Scientist: How does a nanobody grip a surface where acidic side chains crowd around leucines and prolines? It has to cover the greasy parts without stranding the charges. That is the problem at this largely helical site on the mannitol operon repressor of Escherichia coli O6:H1.

The target sequence is: MVDQAQDTLRPNNRLSDMQATMEQTQAFENRVLERLNAGKTVRSFLITAVELLTEAVNLLVLQVFRKDDYAVKYAVEPLLDGDGPLGDLSVRLKLIYGLGVINRQEYEDAELLMALREELNHDGNEYAFTDDEILGPFGELHCVAALPPPPQFEPADSSLYAMQIQRYQQAVRSTMVLSLTELISKISLKKAFQK

The starting nanobody is: QVQLQESGGGLVQPGGSLRLSCAASGFLARFFSKYWVRQAPGEGREWVSVIVGFGDEKYYADSVKGRFTIARDNVKNTLYLLMDSLKSDDTAVYYCAAKRARSMRVGDYEHWGQGTQVTVSS

Folding the sequences together gives this model.
């Protein structure tokens, strides 16, 4: 009651706070897009995607906990340290999903990305974004609405065919960059709890 | 590459049951959505059932809802179709298939098994 009344009576600094929050959100989204675009291989792309997903999830997990110095030092940091019970991304994902901060589709996409990165870490082969082995799992992501189709015709001119294939590969890659940027950005914008 | 091999077909009486298996192999094969597709003699291929590559969603054609169950064993990398209450019009070659992506514009399946014959006859 009192907090609600104070909020309605305060001078309107909410526009300035909203602008600062929007700038921080836009800066994170821009960095996500830039980092994903820099990865040229499927392996580097997935490593980067999981790193950025980790950053977004960590920001959400921090929202759950008390912010005062005592709680941070004696409770929060020990839980979130790499050796602590909440130090692992897999555990943090289960926490924010279990608390209802992210929805099922976001949770499943995050878990799939982690699984794909792990499978590629154990495989020594190189893959193109348009390899069938890669396109199948990429198409299972909820955030990927439609992957571009392959070229419909194979022209007789081998130079033209090579250009069609390169354009197809870039189109698939661009779709993945934009889709994952949107997913990671949406996760970073979630509100866990109000103070 | 993703490879698919069906088994478990045979001759069965109307009202009977049968379980089809599809062994999948290849890098990331377990993360593909997988389909059962059937082809009766002299007819085109008909979609029967699908299980998503990640998660637990399953879908069935209207003609088989309530009678067929699709399932997956991720340890064995094997897809199953449990067919109950079989009718004579279920007679077909049953194929296991996979697509590149569930939202591809081209509707054709990219990976196919060899097929297994199911015959429902009294």
């Amino acid at each position: 009651m009192v907090d609600q009344a104070q909020d309605t009576l305060r001078p309107n600094n909410r526009l300035s706070d909203m602008q600062a929050t929007m700038e921080q959100t836009q800066a994170f989204e821009n960095r996500v897009l830039e980092r994903l675009n820099a990865g040229k291989t499927v392996r580097s792309f997935l490593i980067t995607a999981v790193e950025l997903l980790t950053e977004a999830v960590n920001l959400l997990v921090l929202q759950v906990f008390r912010k005062d110095d005592y709680a941070v030092k004696y409770a929060v940091e020990p839980l979130l340290d790499g050796d602590g019970p909440l130090g692992d991304l897999s555990v943090r994902l289960k926490l924010i999903y279990g608390l209802g901060v992210i929805n099922r589709q976001e949770y499943e996409d995050a878990e799939l990305l982690m699984a794909l990165r792990e499978e590629l870490n154990h495989d020594g082969n190189e893959y193109a974004f348009t390899d069938d082995e890669i396109l199948g799992p990429f198409g299972e992501l909820h955030c990927v609405a439609a992957l571009p189709p392959p070229p419909q015709f194979e022209p007789a001119d081998s130079s033209l065919y090579a250009m069609q294939i390169q354009r197809y590969q870039q189109a698939v890659r661009s779709t993945m960059v934009l889709s994952l940027t949107e997913l990671i950005s949406k996760i970073s914008l979630k509100k866990a709890f109000q103070k | 590459q993703v490879q698919l091999q069906e088994s478990g077909g045979g001759l069965v009486q109307p009202g009977g049951s049968l379980r089809l298996s599809c062994a999948a192999s290849g890098f990331l094969a377990r993360f593909f959505s997988k389909y059962w597709v059937r082809q009766a003699p002299g007819e085109g291929r008909e979609w029967v059932s699908v299980i998503v590559g990640f998660g637990d969603e399953k879908y069935y054609a209207d003609s088989v809802k309530g009678r067929f169950t699709i399932a997956r064993d991720n340890v064995k990398n094997t897809l199953y179709l449990l067919m109950d209450s079989l009718k004579s019009d279920d007679t077909a070659v049953y194929y296991c298939a996979a697509k590149r992506a569930r939202s591809m514009r081209v509707g054709d399946y990219e990976h196919w098994g060899q097929g297994t014959q199911v015959t429902v006859s009294s």

Colleague: The structures and outcomes here are all computed, with no affinity measurements behind them. Residues are numbered sequentially along each chain, not by an antibody scheme. Each mutant is compared with the template, the best design so far.

Scientist: What does Phe32→Met + Ser103→Phe + Arg105→Asp + Val106→Tyr do?

Colleague: The predicted effect is strongly negative, with no reliable pose. In the template, Phe32 of CDR1 rests against the target's Glu133, Gly136 and Pro137, while the three CDR3 residues make no lasting contact. Losing the ring is a plausible cause, but it is not isolated.

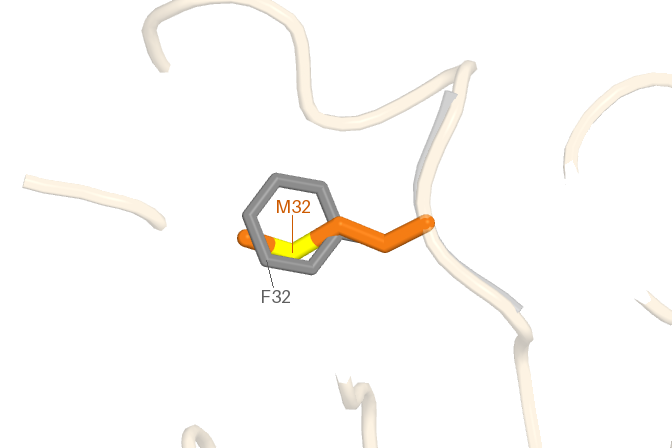
Phe32→Met, with the old binder overlaid on the new pose, the old side chain gray and the new orange; target residues, blue elsewhere, are too distant to draw. Here and below, any dashes link polar atoms that lie close in one sampled model; the text goes by what most predictions agree on, which may be fewer bonds.

Scientist: And Phe32→Met + Gly53→Tyr + Arg102→Lys + Ser103→Phe?

Colleague: That comes out negative. Met32 keeps the target's Gly136 and Pro137 but loses Glu133. Tyr53 in CDR2 lies against target Leu112 and Glu140, Lys102 trades a hydrogen bond to the Glu140 backbone for others farther along, and Phe103 stays free. The new contacts apparently fail to offset the losses.

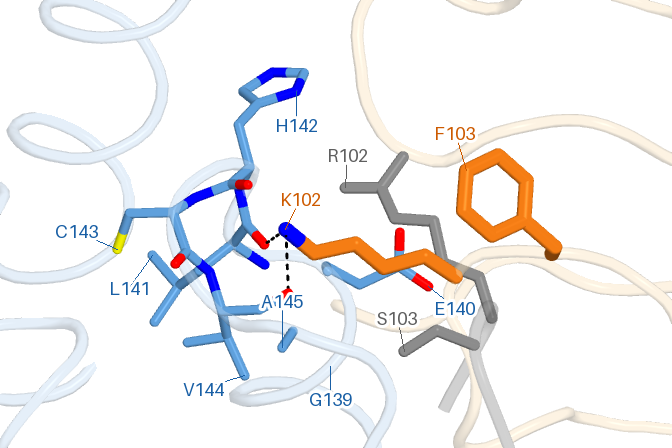
Arg102→Lys + Ser103→Phe, with target residues Gly139 through Ala145.

Scientist: What about Arg100→Pro alone?

Colleague: Its predicted effect is strongly negative. Arg100 in CDR3 forms a salt bridge with the target's Asp132, hydrogen-bonds to Tyr168, and touches Leu135 and Pro150. Proline has neither that reach nor that charge, which may explain why no dependable pose emerges on this template.

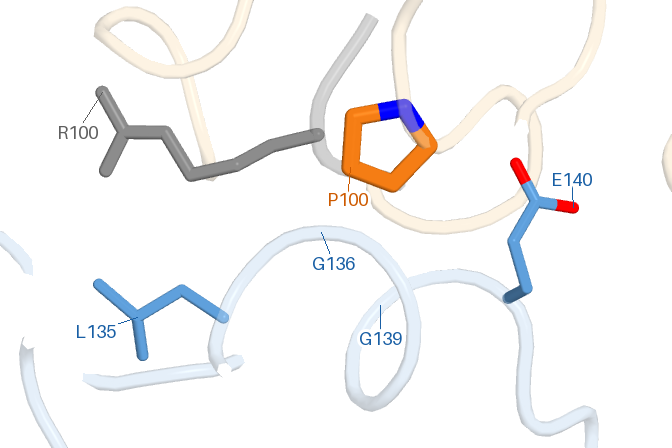
Arg100→Pro, old binder overlaid on the new pose, with target Leu135, Gly136, Gly139 and Glu140.

Scientist: How does Phe27→Trp fare?

Colleague: The prediction is strongly negative, and the binder's placement becomes uncertain. Phe27 of CDR1 nestles among the target's Glu119, Leu120, Asp123, Tyr127 and Glu133. Tryptophan is also aromatic, so its greater bulk is the likely trouble.

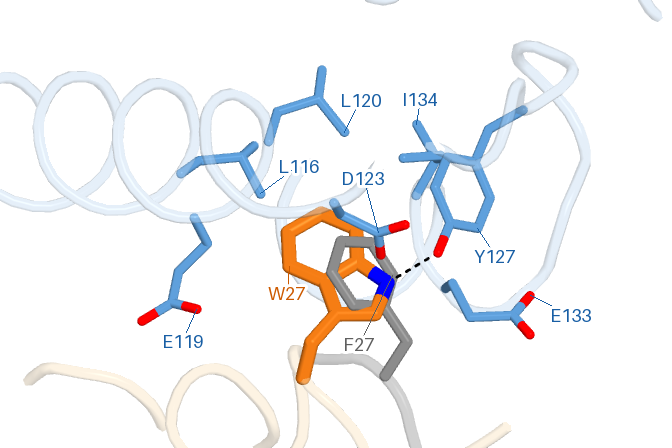
Phe27→Trp, with target residues including Glu119, Leu120, Asp123, Tyr127 and Glu133.

Scientist: What comes of Gly53→Phe + Ser103→Gly + Met104→Gly + Glu110→Gln?

Colleague: The predicted effect is neutral, so the template stays. Phe53 covers target Leu112 and Glu140 but lacks glycine's backbone hydrogen bond to Glu140, possibly an even trade. Gln110 only grazes target Asp132, and the new glycines make no stable contact.

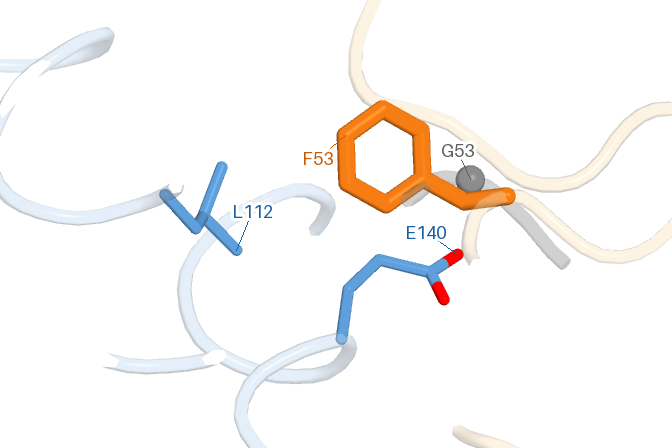
Gly53→Phe, with target Leu112 and Glu140.

Scientist: And Arg30→Lys?

Colleague: Essentially neutral, and it is not kept. Either side chain at this CDR1 position forms a salt bridge with target Glu119, suggesting that either positive group serves.

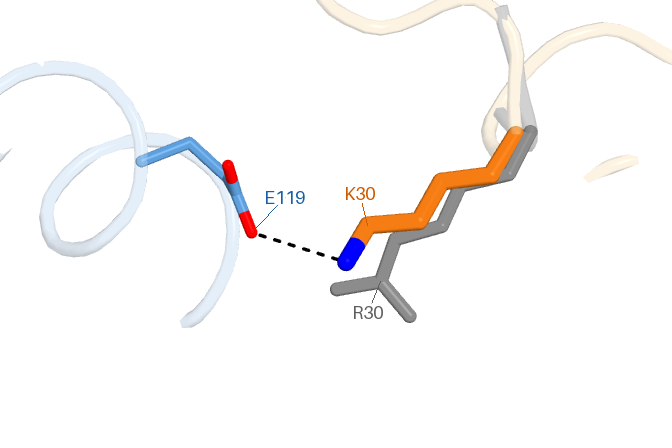
Arg30→Lys, with target Glu119.

Scientist: What does Glu110→Thr do?

Colleague: It has a slightly positive predicted effect and becomes the template. Neither residue at this CDR3 position contacts the target steadily. Elsewhere, Arg102 gains a hydrogen bond to target His142, and Arg100 leaves target Pro150. Removing a negative charge near an acidic surface may help, though direct contacts do not explain the gain.

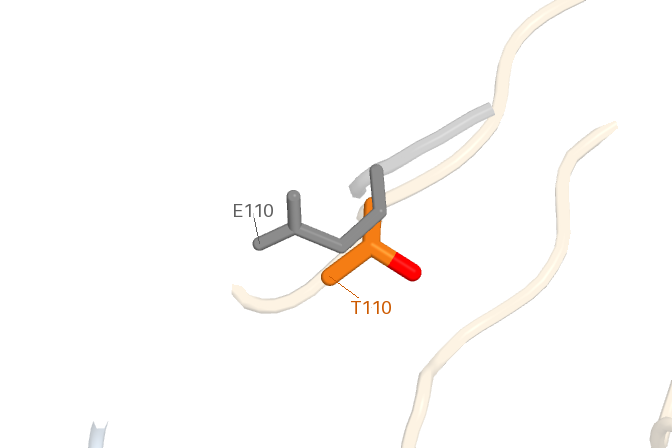
Glu110→Thr, with no target residue near enough to draw.

Scientist: How about Ala29→Ile + Asp56→Ser + Arg100→Pro + Val106→Thr?

Colleague: Strongly negative, without a trustworthy model of the complex. Ala29 and Val106 have no steady partners, but Asp56 pairs with the target's Arg104, and Arg100 engages target Leu135, Gly136 and Pro148. Proline is a suspect, given its effect on the starting design.

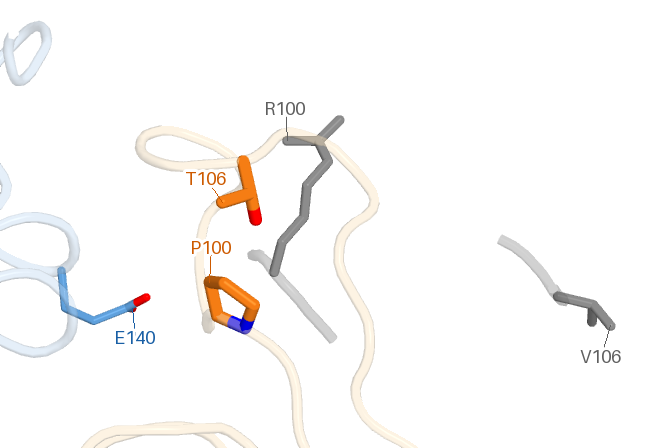
Arg100→Pro + Val106→Thr, old binder overlaid on the new pose, with target Glu140.

Scientist: And Ser33→Ile + Val52→His + Glu57→Trp + Arg100→Trp?

Colleague: The predicted effect is large and negative, with no settled pose. Ile33 lacks the hydroxyl that bonds to target Glu140, and Trp100 replaces the arginine reaching target Pro148. Val52 and Glu57 only brush the target. Every new side chain is bulkier, so crowding is possible.

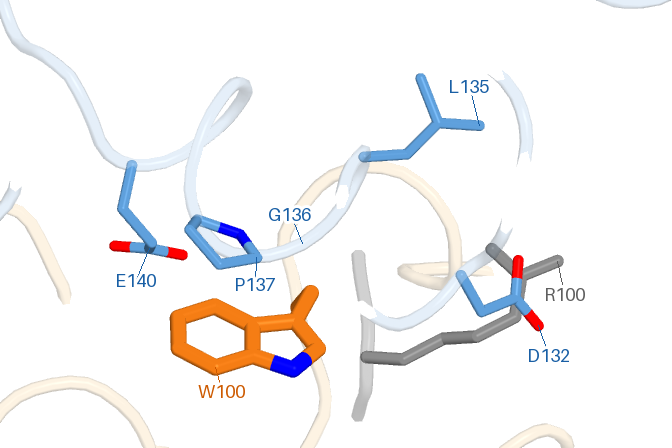
Arg100→Trp, old binder overlaid on the new pose, with target Asp132, Leu135, Gly136, Pro137 and Glu140.

Scientist: What happens with Phe27→Lys + Phe31→His + Gly55→Asn + Asp56→Trp?

Colleague: It is strongly negative, and no convincing complex is predicted. Phe31 normally covers the target's Leu112, Ala115, Leu116, Glu119 and Pro137. Making both it and Phe27 polar probably undermines the hydrophobic core, although Trp56 also forfeits the salt bridge to target Arg104.

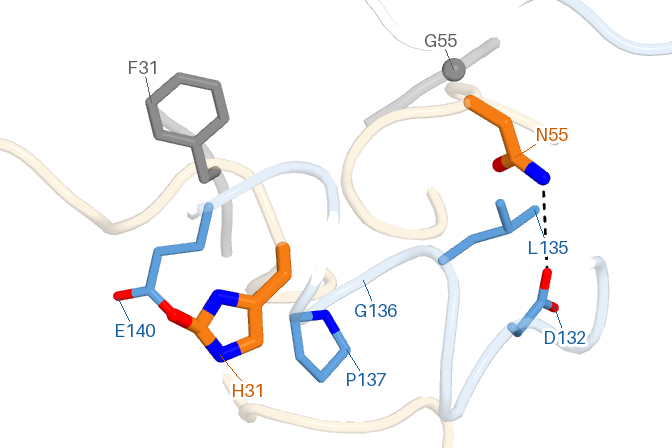
Phe31→His + Gly55→Asn, old binder overlaid on the new pose, with target Asp132, Leu135, Gly136, Pro137 and Glu140.

Scientist: What of Phe31→Tyr + Phe54→Leu + Lys99→Leu + Arg100→Met?

Colleague: A strongly negative effect is predicted. Tyr31 keeps its neighbours and hydrogen-bonds to target Glu119, but Arg30 loses its salt bridge there. Leu54 hardly reaches target Leu112, which Phe54 covers. Met100 retains target Leu135 without arginine's hydrogen bonds, and position 99 stays marginal. The blame cannot be assigned to one substitution.

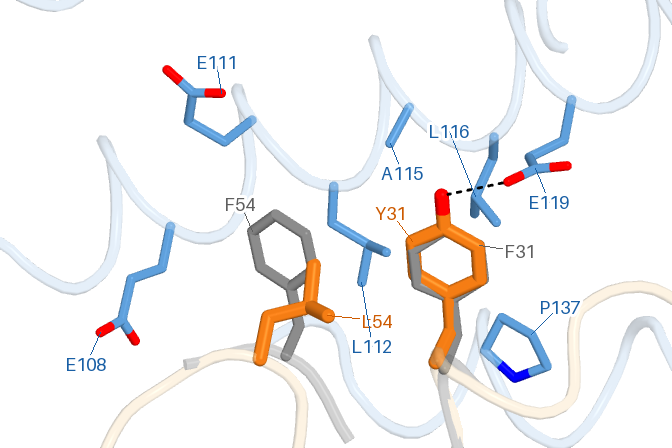
Phe31→Tyr + Phe54→Leu, with target residues including Glu111, Leu112, Leu116, Glu119 and Pro137.

Scientist: And Ser33→Ala + Val52→Asn + Gly53→Tyr + Ala101→Trp?

Colleague: The predicted effect is slightly positive, and all four enter the template. Tyr53 lies against target Leu112 and Glu140 while keeping the backbone hydrogen bond to Glu140. Trp101 reaches the target's loop at Pro149 and Pro150, and proline rings suit aromatic faces. This added packing may just outweigh losing Ser33's hydrogen bonds to Glu140 and Asp56's salt bridge. Asn52 remains peripheral.

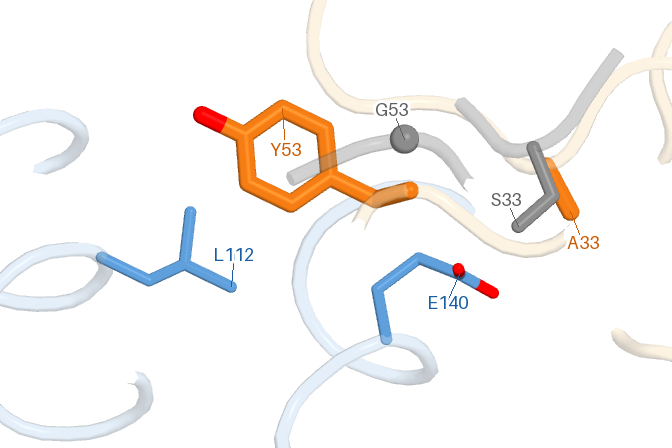
Gly53→Tyr + Ser33→Ala, with target Leu112 and Glu140.

Scientist: What does Arg100→Pro do on this template?

Colleague: Here the prediction is neutral, and arginine stays. Pro100 loses the salt bridge but still touches target Asp132 and Leu135 and keeps the backbone hydrogen bond with Gly136. Trp101, now also against Leu135, may hold the loop in place. The same substitution can be costly in one background and tolerated in another.

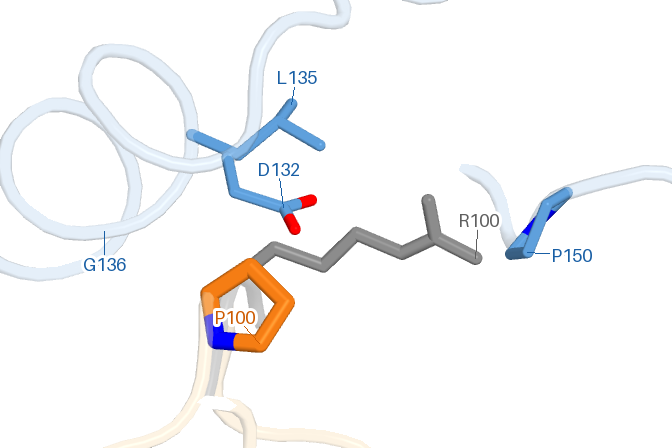
Arg100→Pro, with target Asp132, Leu135, Gly136 and Pro150.

Scientist: And Ala29→Ile + Asp56→Ser + Arg100→Pro + Arg102→Lys?

Colleague: That combination has a negative predicted effect. Lys102 bonds to the target backbone at Leu141, Val144 and Leu147, but Pro100 lacks the Gly136 hydrogen bond. Ile29 and Ser56 add little contact. Meanwhile Phe27 loses target Glu119 and Leu120, so the CDR3 gains may come at CDR1's expense.

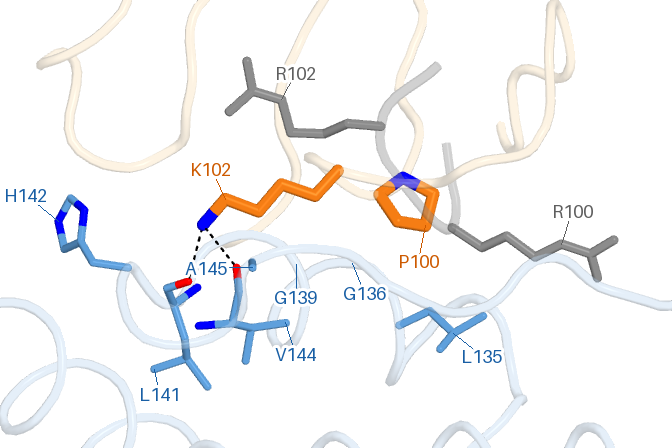
Arg102→Lys + Arg100→Pro, with target residues including Leu135, Gly136, Leu141 and Val144.

Scientist: How does Phe31→Ile fare?

Colleague: The predicted effect is strongly negative. Isoleucine still meets the target's Leu112, Leu116 and Pro137 and picks up Glu140, but loses Ala115 and Glu119. Hydrophobicity alone seems insufficient: a flat ring probably spans this helical surface better than a short, branched chain.

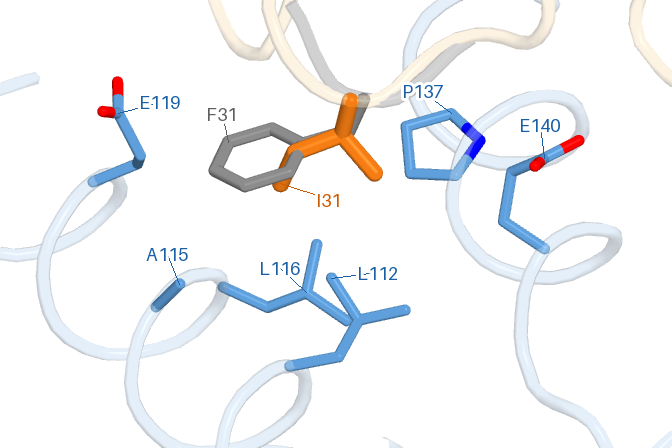
Phe31→Ile, with target Leu112, Ala115, Leu116, Glu119, Pro137 and Glu140.

Scientist: What about Ala29→Ile + Lys99→Gly + Arg102→Lys + Met104→Arg?

Colleague: The prediction is positive, making this the template. None of the new residues contacts the target steadily, so the benefit looks indirect. The Ala33 backbone gains a hydrogen bond to target Glu140, and Arg100 exchanges its Asp132 salt bridge for hydrogen bonds to target Tyr168 and the Pro148 backbone. Gly99 might let CDR3 settle differently, but no substitution can be credited alone.

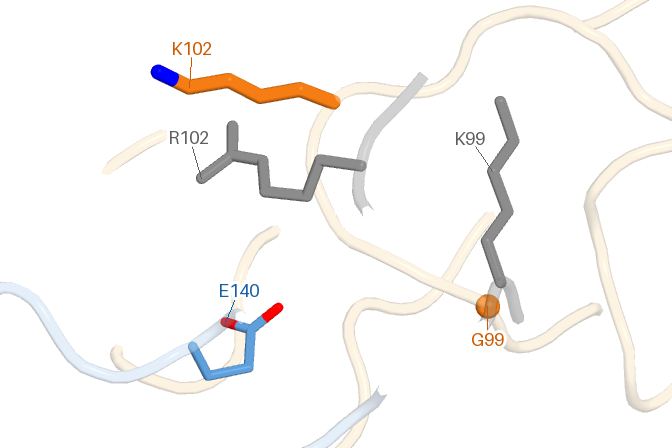
Arg102→Lys + Lys99→Gly, with target Glu140.

Scientist: And Phe27→Ile + Phe32→Lys + Phe54→Asn + Asp56→His?

Colleague: Strongly negative, with a shifted pose. Of Phe27's target partners, Ile27 keeps only Tyr127. Lys32 leaves the patch around target Pro137 to pair with Asp132, Asn54 loses target Leu112 and His142, and His56 hydrogen-bonds to target Arg104 and Glu108. These polar links apparently cannot replace the aromatic packing.

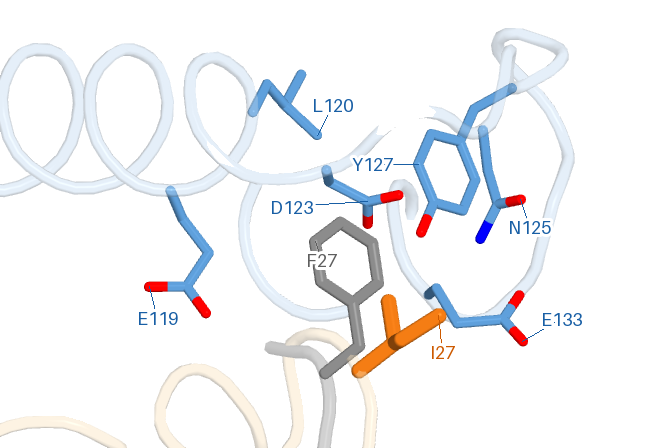
Phe27→Ile, with target residues including Glu119, Leu120, Asp123, Tyr127 and Glu133.

Scientist: What does Phe32→Tyr + Ala33→Arg + Tyr53→Thr + Phe54→Tyr do?

Colleague: Its predicted effect is strongly negative, leaving the pose unresolved. It adds hydroxyls to rings lying against the target, removes Tyr53's ring from target Leu112, and puts a long side chain where the binder's backbone meets target Glu140. Crowding or lost packing could be responsible.

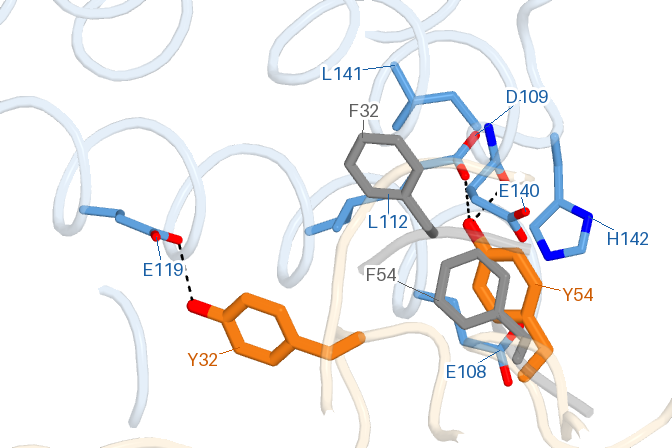
Phe54→Tyr + Phe32→Tyr, with target residues including Glu108, Leu112, Glu140 and His142.

Scientist: Which design is best overall?

Colleague: The one carrying Ala29→Ile + Ser33→Ala + Val52→Asn + Gly53→Tyr + Lys99→Gly + Ala101→Trp + Arg102→Lys + Met104→Arg + Glu110→Thr. Against the start, the predicted effect is strongly positive, and the interface is modelled with confidence.

Its sequence is: QVQLQESGGGLVQPGGSLRLSCAASGFLIRFFAKYWVRQAPGEGREWVSVINYFGDEKYYADSVKGRFTIARDNVKNTLYLLMDSLKSDDTAVYYCAAGRWKSRRVGDYTHWGQGTQVTVSS

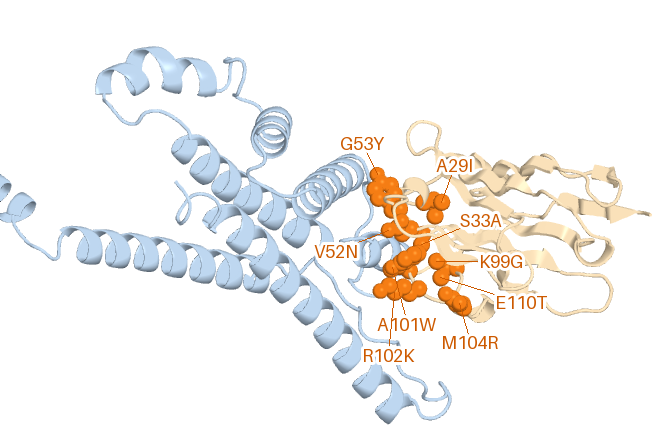
The whole final complex, target pale blue and binder pale orange, with side chains that differ from the start as orange spheres.

Scientist: So what does this target want from a binder?

Colleague: The predictions favor phenylalanines in CDR1: Phe27 by the target's Leu120 and Tyr127, Phe31 across Leu112 and Leu116, and Phe32 over Gly136 and Pro137. Beside them, Leu28 adds packing, and arginine or lysine at position 30 pairs with target Glu119. They also favor rings at binder positions 53 and 54 against target Leu112, and backbone hydrogen bonds to Glu140 from Tyr53 and a small residue 33. In CDR3, they favor an uncharged Thr110 and an Arg100 reaching target Leu135, Pro148 and Tyr168, though the need for arginine depends on the background.

They argue against enlarging Phe27, replacing Phe31 with isoleucine, or trading the aromatic core for polar side chains, even when new hydrogen bonds or salt bridges appear.